Mutating an antibody Fv against ThiS

The target is thiamine biosynthesis protein ThiS from Bacteroidota: MTITLKYFGLIADITNTNEELYSLEKSDFTTNDLIKELNKRYIGLQNISFAIAVNKSITTTAINLNNNDIIALLPPFAGG

The starting Fv, numbered sequentially along VH and VL, is: VH: QITLKESGPTLVKPTQTLTLTCTFSGFPLNSTSMVVSWIRQPPGKALEWLASINGRDIKTYNPSLKSRLTVTKDTSKNQVVLTMTNMDPVDTATYYCARERFWGIAYWGQGTLVTVSS VL: DIQMTQSPSSLSTSVGDRVTITCRASQDVDKFVAWYQQKPGKAPKLLIYDANKLESGVASRFSGSGSGTDFTFTISSLQPEDVATYFCQQDLEYPYTFGQGTKLEIK

Folding the sequences together gives this model.
Amino acid sequence: MTITLKYFGLIADITNTNEELYSLEKSDFTTNDLIKELNKRYIGLQNISFAIAVNKSITTTAINLNNNDIIALLPPFAGG
Amino acid sequence: QITLKESGPTLVKPTQTLTLTCTFSGFPLNSTSMVVSWIRQPPGKALEWLASINGRDIKTYNPSLKSRLTVTKDTSKNQVVLTMTNMDPVDTATYYCARERFWGIAYWGQGTLVTVSS
Amino acid sequence: DIQMTQSPSSLSTSVGDRVTITCRASQDVDKFVAWYQQKPGKAPKLLIYDANKLESGVASRFSGSGSGTDFTFTISSLQPEDVATYFCQQDLEYPYTFGQGTKLEIK
């Protein structure tokens, strides 16, 4: 399973990239699993609040991810 | 097929620096999702995680040993290298390199026993 | 650091018996616990991940349960080839930490 991660704003500053491909050997992978791994790989993310969108739809609960999903990590809004 | 193999000295004197090489195959070390780790096990004791390095060269060290550890990679040779300074007899252990997945450490080398003795 | 405390330290039982090993984390690790089997002179082998999910190619007599701080590993019917040391591990955060192990023997 391959998913695309897109990092926006402050999050991209922490990751030093705007985009990554994650290749996973297993298809039973959720947004909660992803958050856990990102917090472990990028220590700076543990201290900030961010939203997750899967295929342009913001999610607040754990959902299963599918092959070729695009996951956006969005910083908190500061106004317009 | 994913494989990892540790190589380096099996006997080191106290105060010397240990250098171990992990040679791997079957996966590219080219992204944050591709992680190689060093883990040791003193005889008859629990496993102790030492360090991890990913394909974007992000390195993480066990805080209790951080001042003594360096991990580097050479992706052109499919190698990860661990350096541990100021070795002491308590550092006698089997040293493993392994590939992490997001959920557990699924692929392990066979391990190499390193004895630290005068 | 998250401490993983495993119980019992050793266990001797008979072929066909149910085996239960417990692991307690010093703080909440959600579901992020793995269980390993290690035979003498060999590297650990991953059996269970995410507390209760069976690794591919691992026999169905192995199972795990728990969340938060209390975790259980079970062999439903002990086989002769299951003689080994078993470890829990939290993989929520670095540093990864392991239980001290449970040595399993057959009477």

Every structure and outcome here is a prediction, and none rests on a measurement.

Candidate 1 combines VH I58V in CDR-H2 with VH Y107K in CDR-H3. The starting design has no reliably modelled position on the target, so its contacts are unknown. Could these mutations cost the binder some grip?

Result: Yes, the predicted grip loosens. The complex stays too uncertain to show whether the shorter side chain or the new charge is responsible.

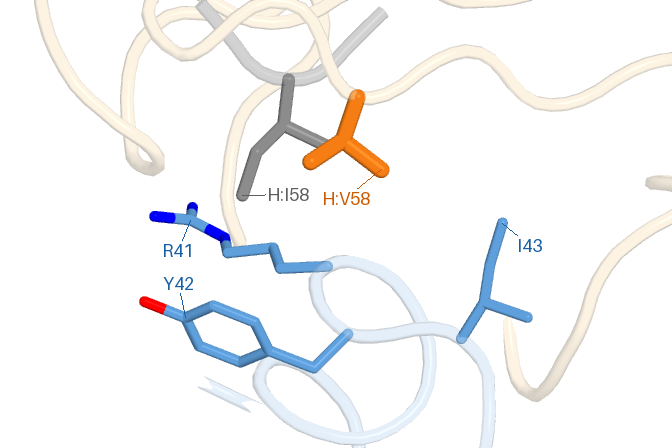
VH I58V near target R41, Y42 and I43, with the old side chain gray, the new one orange and target residues blue. These views use one predicted model apiece and draw its polar contacts as dashes; only those that persist from model to model count as bonds in the text.

Candidate 2 makes VL D91W, replacing a small CDR-L3 acid, its partners unknown, with a bulky aromatic. How does binding shift, if at all?

Result: Predicted binding shifts downward. No dependable binding geometry emerges to explain why.

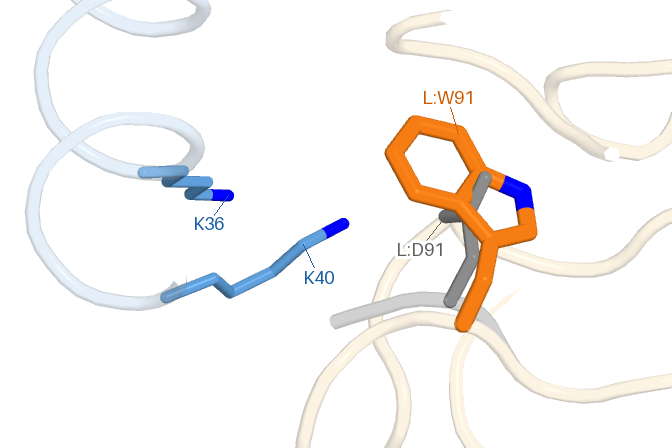
VL D91W with target K36 and K40.

Candidate 3 trades two positive charges for aromatic rings, through VH R56F in CDR-H2 and VL K31Y in CDR-L1. Does this impair binding?

Result: Yes, binding is predicted to suffer. Neither version docks convincingly, so the cause is open.

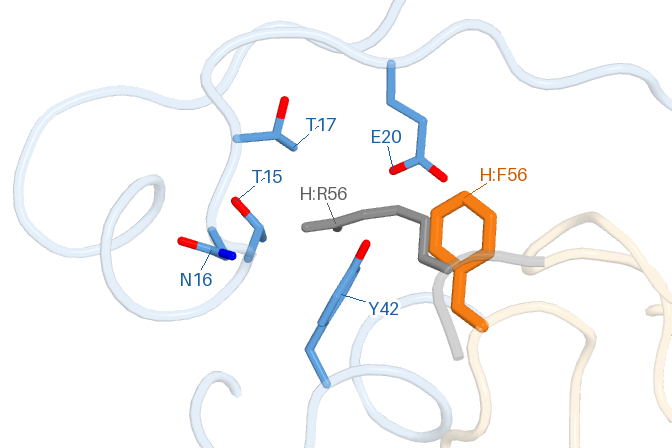
VH R56F with target T15, N16, T17, E20 and Y42.

Candidate 4 introduces large aromatics with VH I58Y in CDR-H2 and VL E93W in CDR-L3. Compared with the running best, still the starting design, has binding improved?

Result: No, computed binding has declined. There are again no trustworthy contacts to interpret.

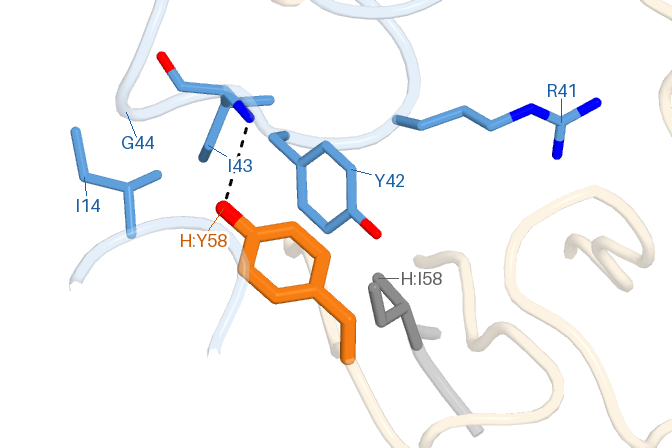
VH I58Y with target I14, R41, Y42, I43 and G44.

Candidate 5 turns two tyrosines into acids, with VL Y49E in the framework and VL Y94D in CDR-L3. Does this improve binding?

Result: No, it makes predicted binding worse. The placement is too doubtful to suggest a reason.

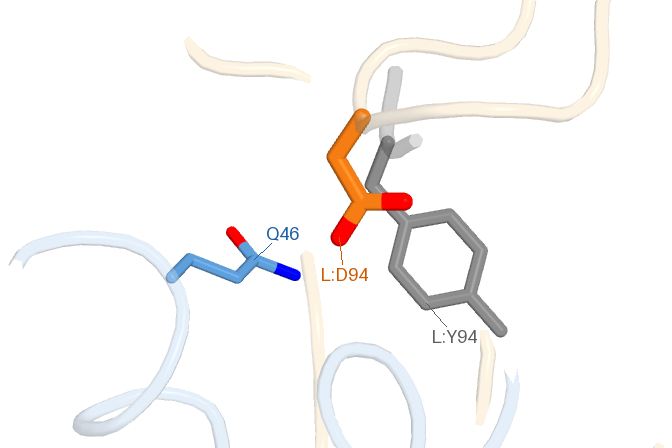
VL Y94D near target Q46, with the old binder superimposed on the new pose.

Candidate 6 makes VL F32Y, adding a hydroxyl to a CDR-L1 ring whose contacts are unknown. Could this cost the binder some grip?

Result: No, the predicted grip tightens greatly, and this becomes the running best. In a now well-defined complex, VL Y32 hydrogen bonds to target D33 and rests against target K36. The hydroxyl probably helps fix the binder's position by giving that acid a donor, which phenylalanine lacks.

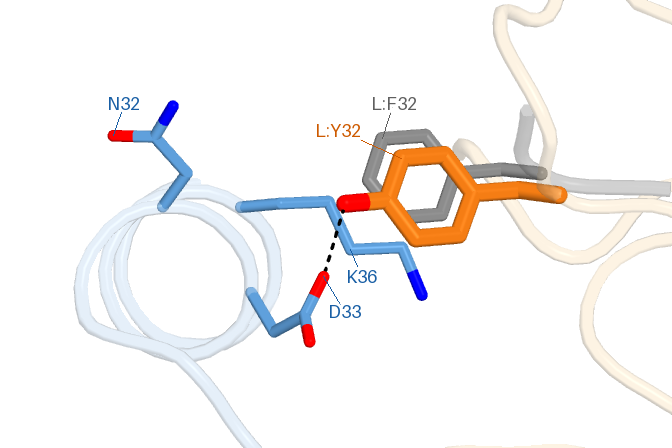
VL F32Y with target N32, D33 and K36.

Candidate 7 makes VL Y94R in CDR-L3, where the tyrosine lies against target K40. Which way, if any, does binding move?

Result: It moves downward in the prediction. The arginine only grazes target K40, and VH Y107 loses its hydrogen bond and packing with target E25. A ring likely suits the lysine's hydrocarbon stem better than another positive charge does.

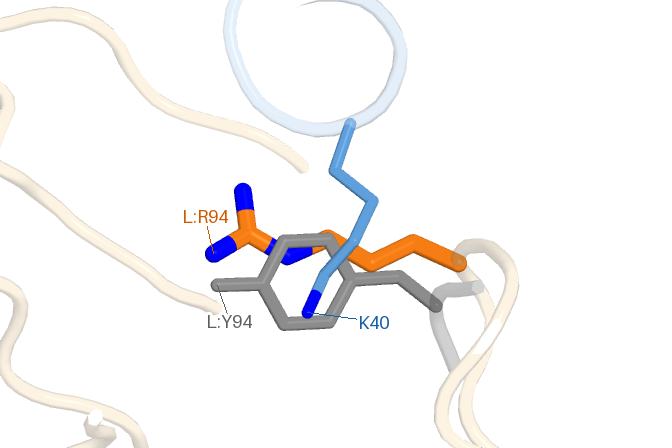
VL Y94R with target K40.

Candidate 8 makes VH T32Q in CDR-H1. The threonine hydrogen bonds to target E20 and R41 through its backbone and to target E20 and Y22 through its side chain, while touching target E20, Y22 and Y42. Does the mutation impair binding?

Result: Yes, modelled binding is impaired. Glutamine keeps the packing but exchanges those hydrogen bonds for a bond to target Y42. It may be too long for this close polar network.

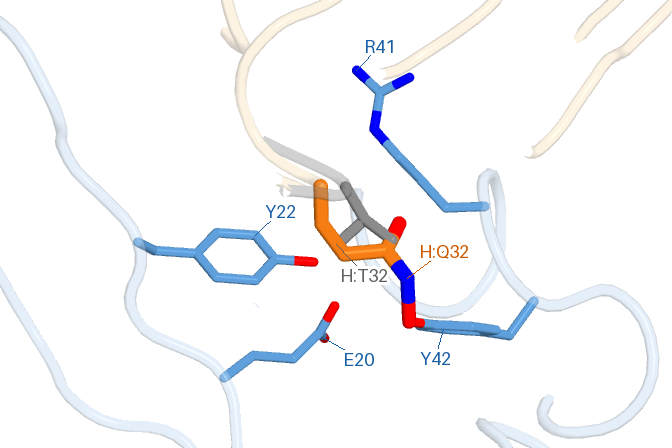
VH T32Q with target E20, Y22, R41 and Y42.

Candidate 9 pairs VH R56V in CDR-H2 with VL Y96Q in CDR-L3. The arginine hydrogen bonds to target Y42 and the backbone of target T15 and N16, and touches target T17. The tyrosine lies against target K40 and hydrogen bonds to it. Is binding better than in the running best?

Result: No, predicted binding has declined. Valine finds no lasting partner, and glutamine scarcely reaches target K40. New salt bridges, from VH E100 to target K40 and VL D50 to target K26, apparently fail to compensate.

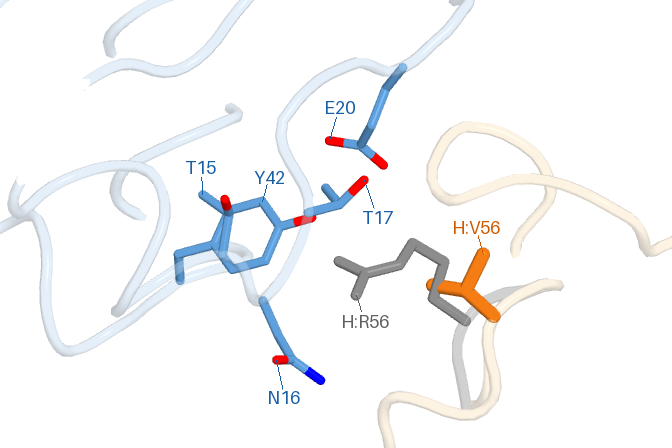
VH R56V with target T15, N16, T17, E20 and Y42.

Candidate 10 makes VH W103K in CDR-H3, where tryptophan rests against target L24, E25 and F29. Does this improve binding?

Result: Yes, predicted binding improves, and the mutation joins VL F32Y in the running best. Lysine runs along target K26 and F29 and forms a salt bridge with target D33. That pairing plausibly outweighs a lost bridge between VH R101 and target E25, and the approach of VL D50 to the like-charged target D28.

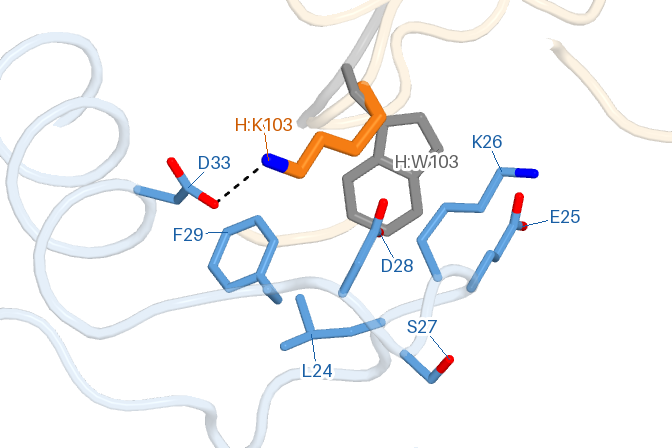
VH W103K with target L24, E25, K26, F29 and D33.

Candidate 11 makes VL K31D in CDR-L1, where lysine forms a salt bridge with target D33. Could this loosen the binder's grip?

Result: Yes, the computed grip loosens. The aspartate has no stable target contact, and VL D91 loses its salt bridge to target K40. Target D33 seems to favor a positive partner here.

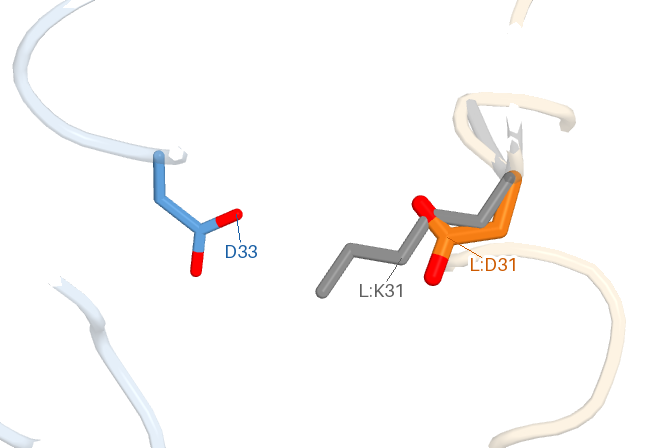
VL K31D with target D33.

Candidate 12 combines VL Y49R in the framework with VL L92S in CDR-L3. The tyrosine leans on target K26 and hydrogen bonds to target D28, while the leucine brushes target K36 and K40. How does binding shift, if at all?

Result: Predicted binding shifts sharply downward. Arginine forms a salt bridge with target D28 but sits near the positive target K26. Serine hydrogen bonds to target K36, and the contacts of VH T32 rearrange. A neutral ring may suit this patch of mixed charge best, although the two mutations cannot be separated.

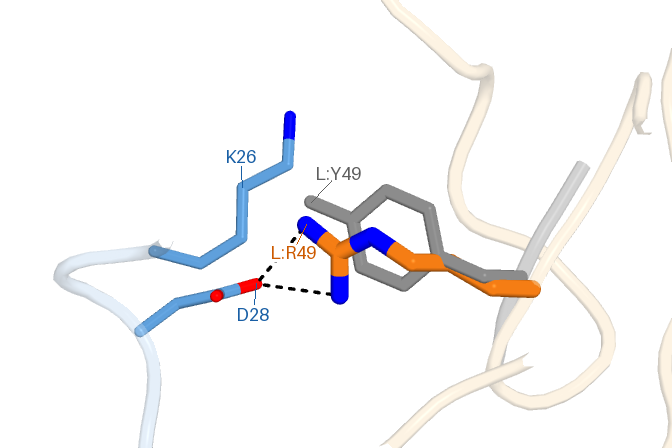
VL Y49R with target K26 and D28.

Candidate 13 pairs VH T60S in CDR-H2 with VH F102G in CDR-H3. The threonine has no persistent target contact, while the phenylalanine sits against target Y22, L24, F29, E37 and R41. Do these mutations impair binding?

Result: No, they improve predicted binding, and both enter the running best. Serine lightly touches target K40, and the glycine backbone hydrogen bonds to target K36. VH T32 gains contacts with target R41 and Y42 while giving up some with target E20 and Y22. Removing the ring may let the loops settle more favorably, but neither mutation is tested alone.

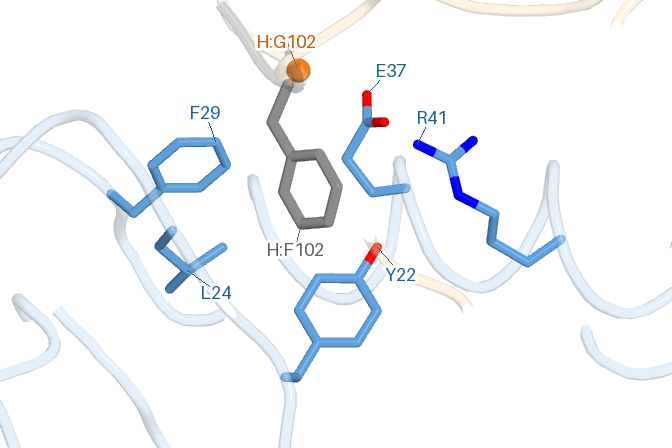
VH F102G with target Y22, L24, F29, E37 and R41.

Candidate 14 combines VH S33D in CDR-H1 with VL E55D in CDR-L2. The serine touches target Y22 and S23 and hydrogen bonds to the latter's backbone. The glutamate forms a salt bridge with target K26. Has binding improved over the running best?

Result: No, modelled binding has declined steeply. VH D33 keeps the packing without the hydrogen bond, the shorter VL D55 loses the bridge, and VH T32 loses contacts with target R41 and Y42. Together these losses probably outweigh new salt bridges from VH R101 to target E25 and VL K53 to target D28.

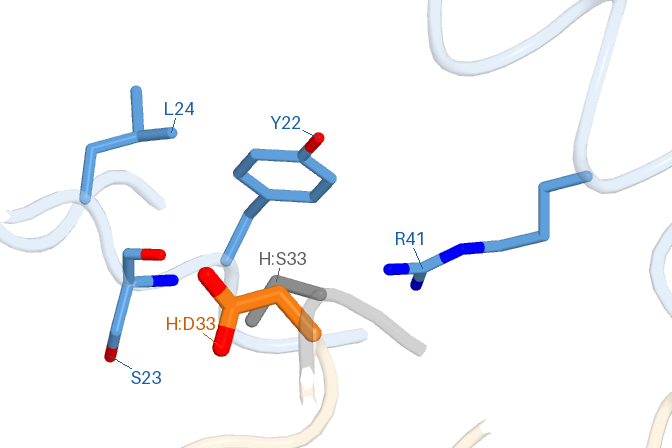
VH S33D with target Y22, S23, L24 and R41.

Candidate 15 pairs VH V35Q in CDR-H1 with VL L92I in CDR-L3. In the running best, the valine contacts target R41 and the leucine contacts target K36. Does the pair improve binding?

Result: No, it makes predicted binding much worse. Glutamine holds no consistent contact, isoleucine only skims target K36 and K40, and VH T32 loses contacts with target Y22 and Y42. The original shapes may fit the target's long basic side chains better, though each mutation's share is unknown.

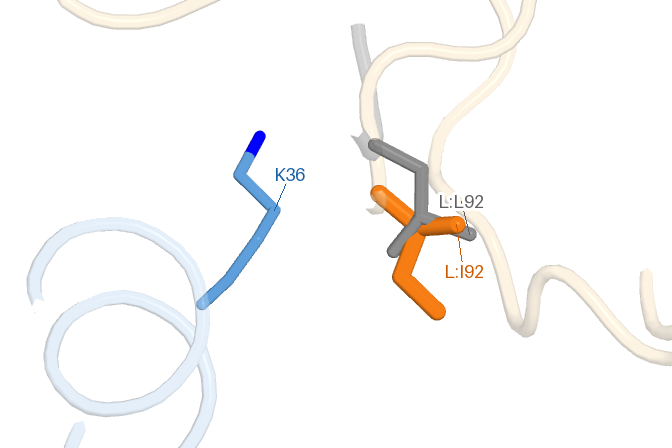
VL L92I with target K36.

Candidate 16 combines VH S33N in CDR-H1 with VH N54L in CDR-H2. The serine touches target Y22 and S23 and bonds to the S23 backbone, while VH N54 just reaches target R41. Could the pair cost the binder some grip?

Result: Yes, the predicted grip loosens. VH N33 preserves the serine's contacts, and VH L54 and I58 settle against target R41, so the local contacts do not explain the decline. The cost may lie at VH T32, which loses its hydrogen bond to target E20 and its packing with target Y22 and R41.

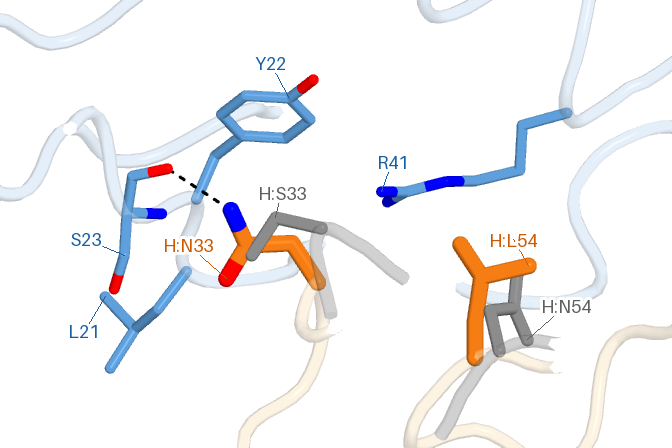
VH S33N and VH N54L with target L21, Y22, S23 and R41.

The best design overall is candidate 13, carrying VL F32Y with VH T60S, F102G and W103K. It has a confidently modelled interface and is predicted to bind far better than the start.

Its sequence is: VH: QITLKESGPTLVKPTQTLTLTCTFSGFPLNSTSMVVSWIRQPPGKALEWLASINGRDIKSYNPSLKSRLTVTKDTSKNQVVLTMTNMDPVDTATYYCARERGKGIAYWGQGTLVTVSS VL: DIQMTQSPSSLSTSVGDRVTITCRASQDVDKYVAWYQQKPGKAPKLLIYDANKLESGVASRFSGSGSGTDFTFTISSLQPEDVATYFCQQDLEYPYTFGQGTKLEIK

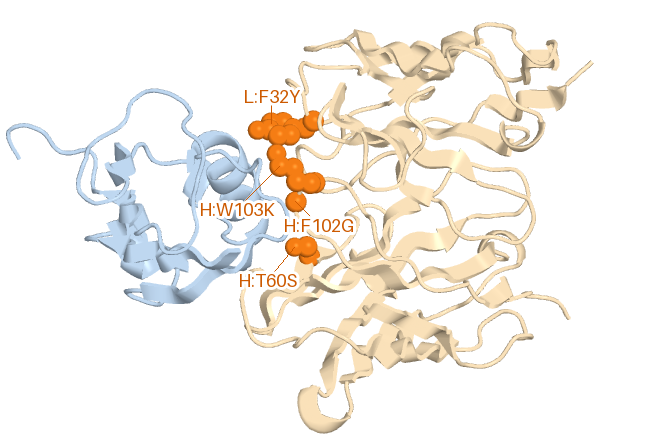
The whole final complex, with the target pale blue, the binder pale orange and side chains that differ from the start as orange spheres.

Against this target, the predictions favor giving target D33 polar partners: a tyrosine hydroxyl at VL 32, the largest gain from one mutation, and lysines at VL 31 and VH 103. Around target K36 and K40, they favor aspartate at VL 91, leucine at VL 92 and tyrosines at VL 94 and 96. Target K26 and D28 are met by the neutral ring of VL Y49, with VL E55 long enough to bridge to the lysine, while VH R99 and Y107 engage target E25.

Around target E20, Y22, S23, R41 and Y42, the predictions favor compact residues in CDR-H1: threonine at VH 32, serine at VH 33 and valine at VH 35. VH R56 reaches the target backbone, and VH I58 lies against target Y42. Glycine at VH 102, together with serine at VH 60, is preferred even though it gives up an extensively packed ring.

The predictions argue against replacing interface tyrosines with charged residues, reversing the charge at VL 31 and enlarging the compact CDR-H1 residues, although much of that evidence comes from paired mutations. A new salt bridge does not by itself ensure better predicted binding, so it should be weighed against the contacts lost across the rest of the interface.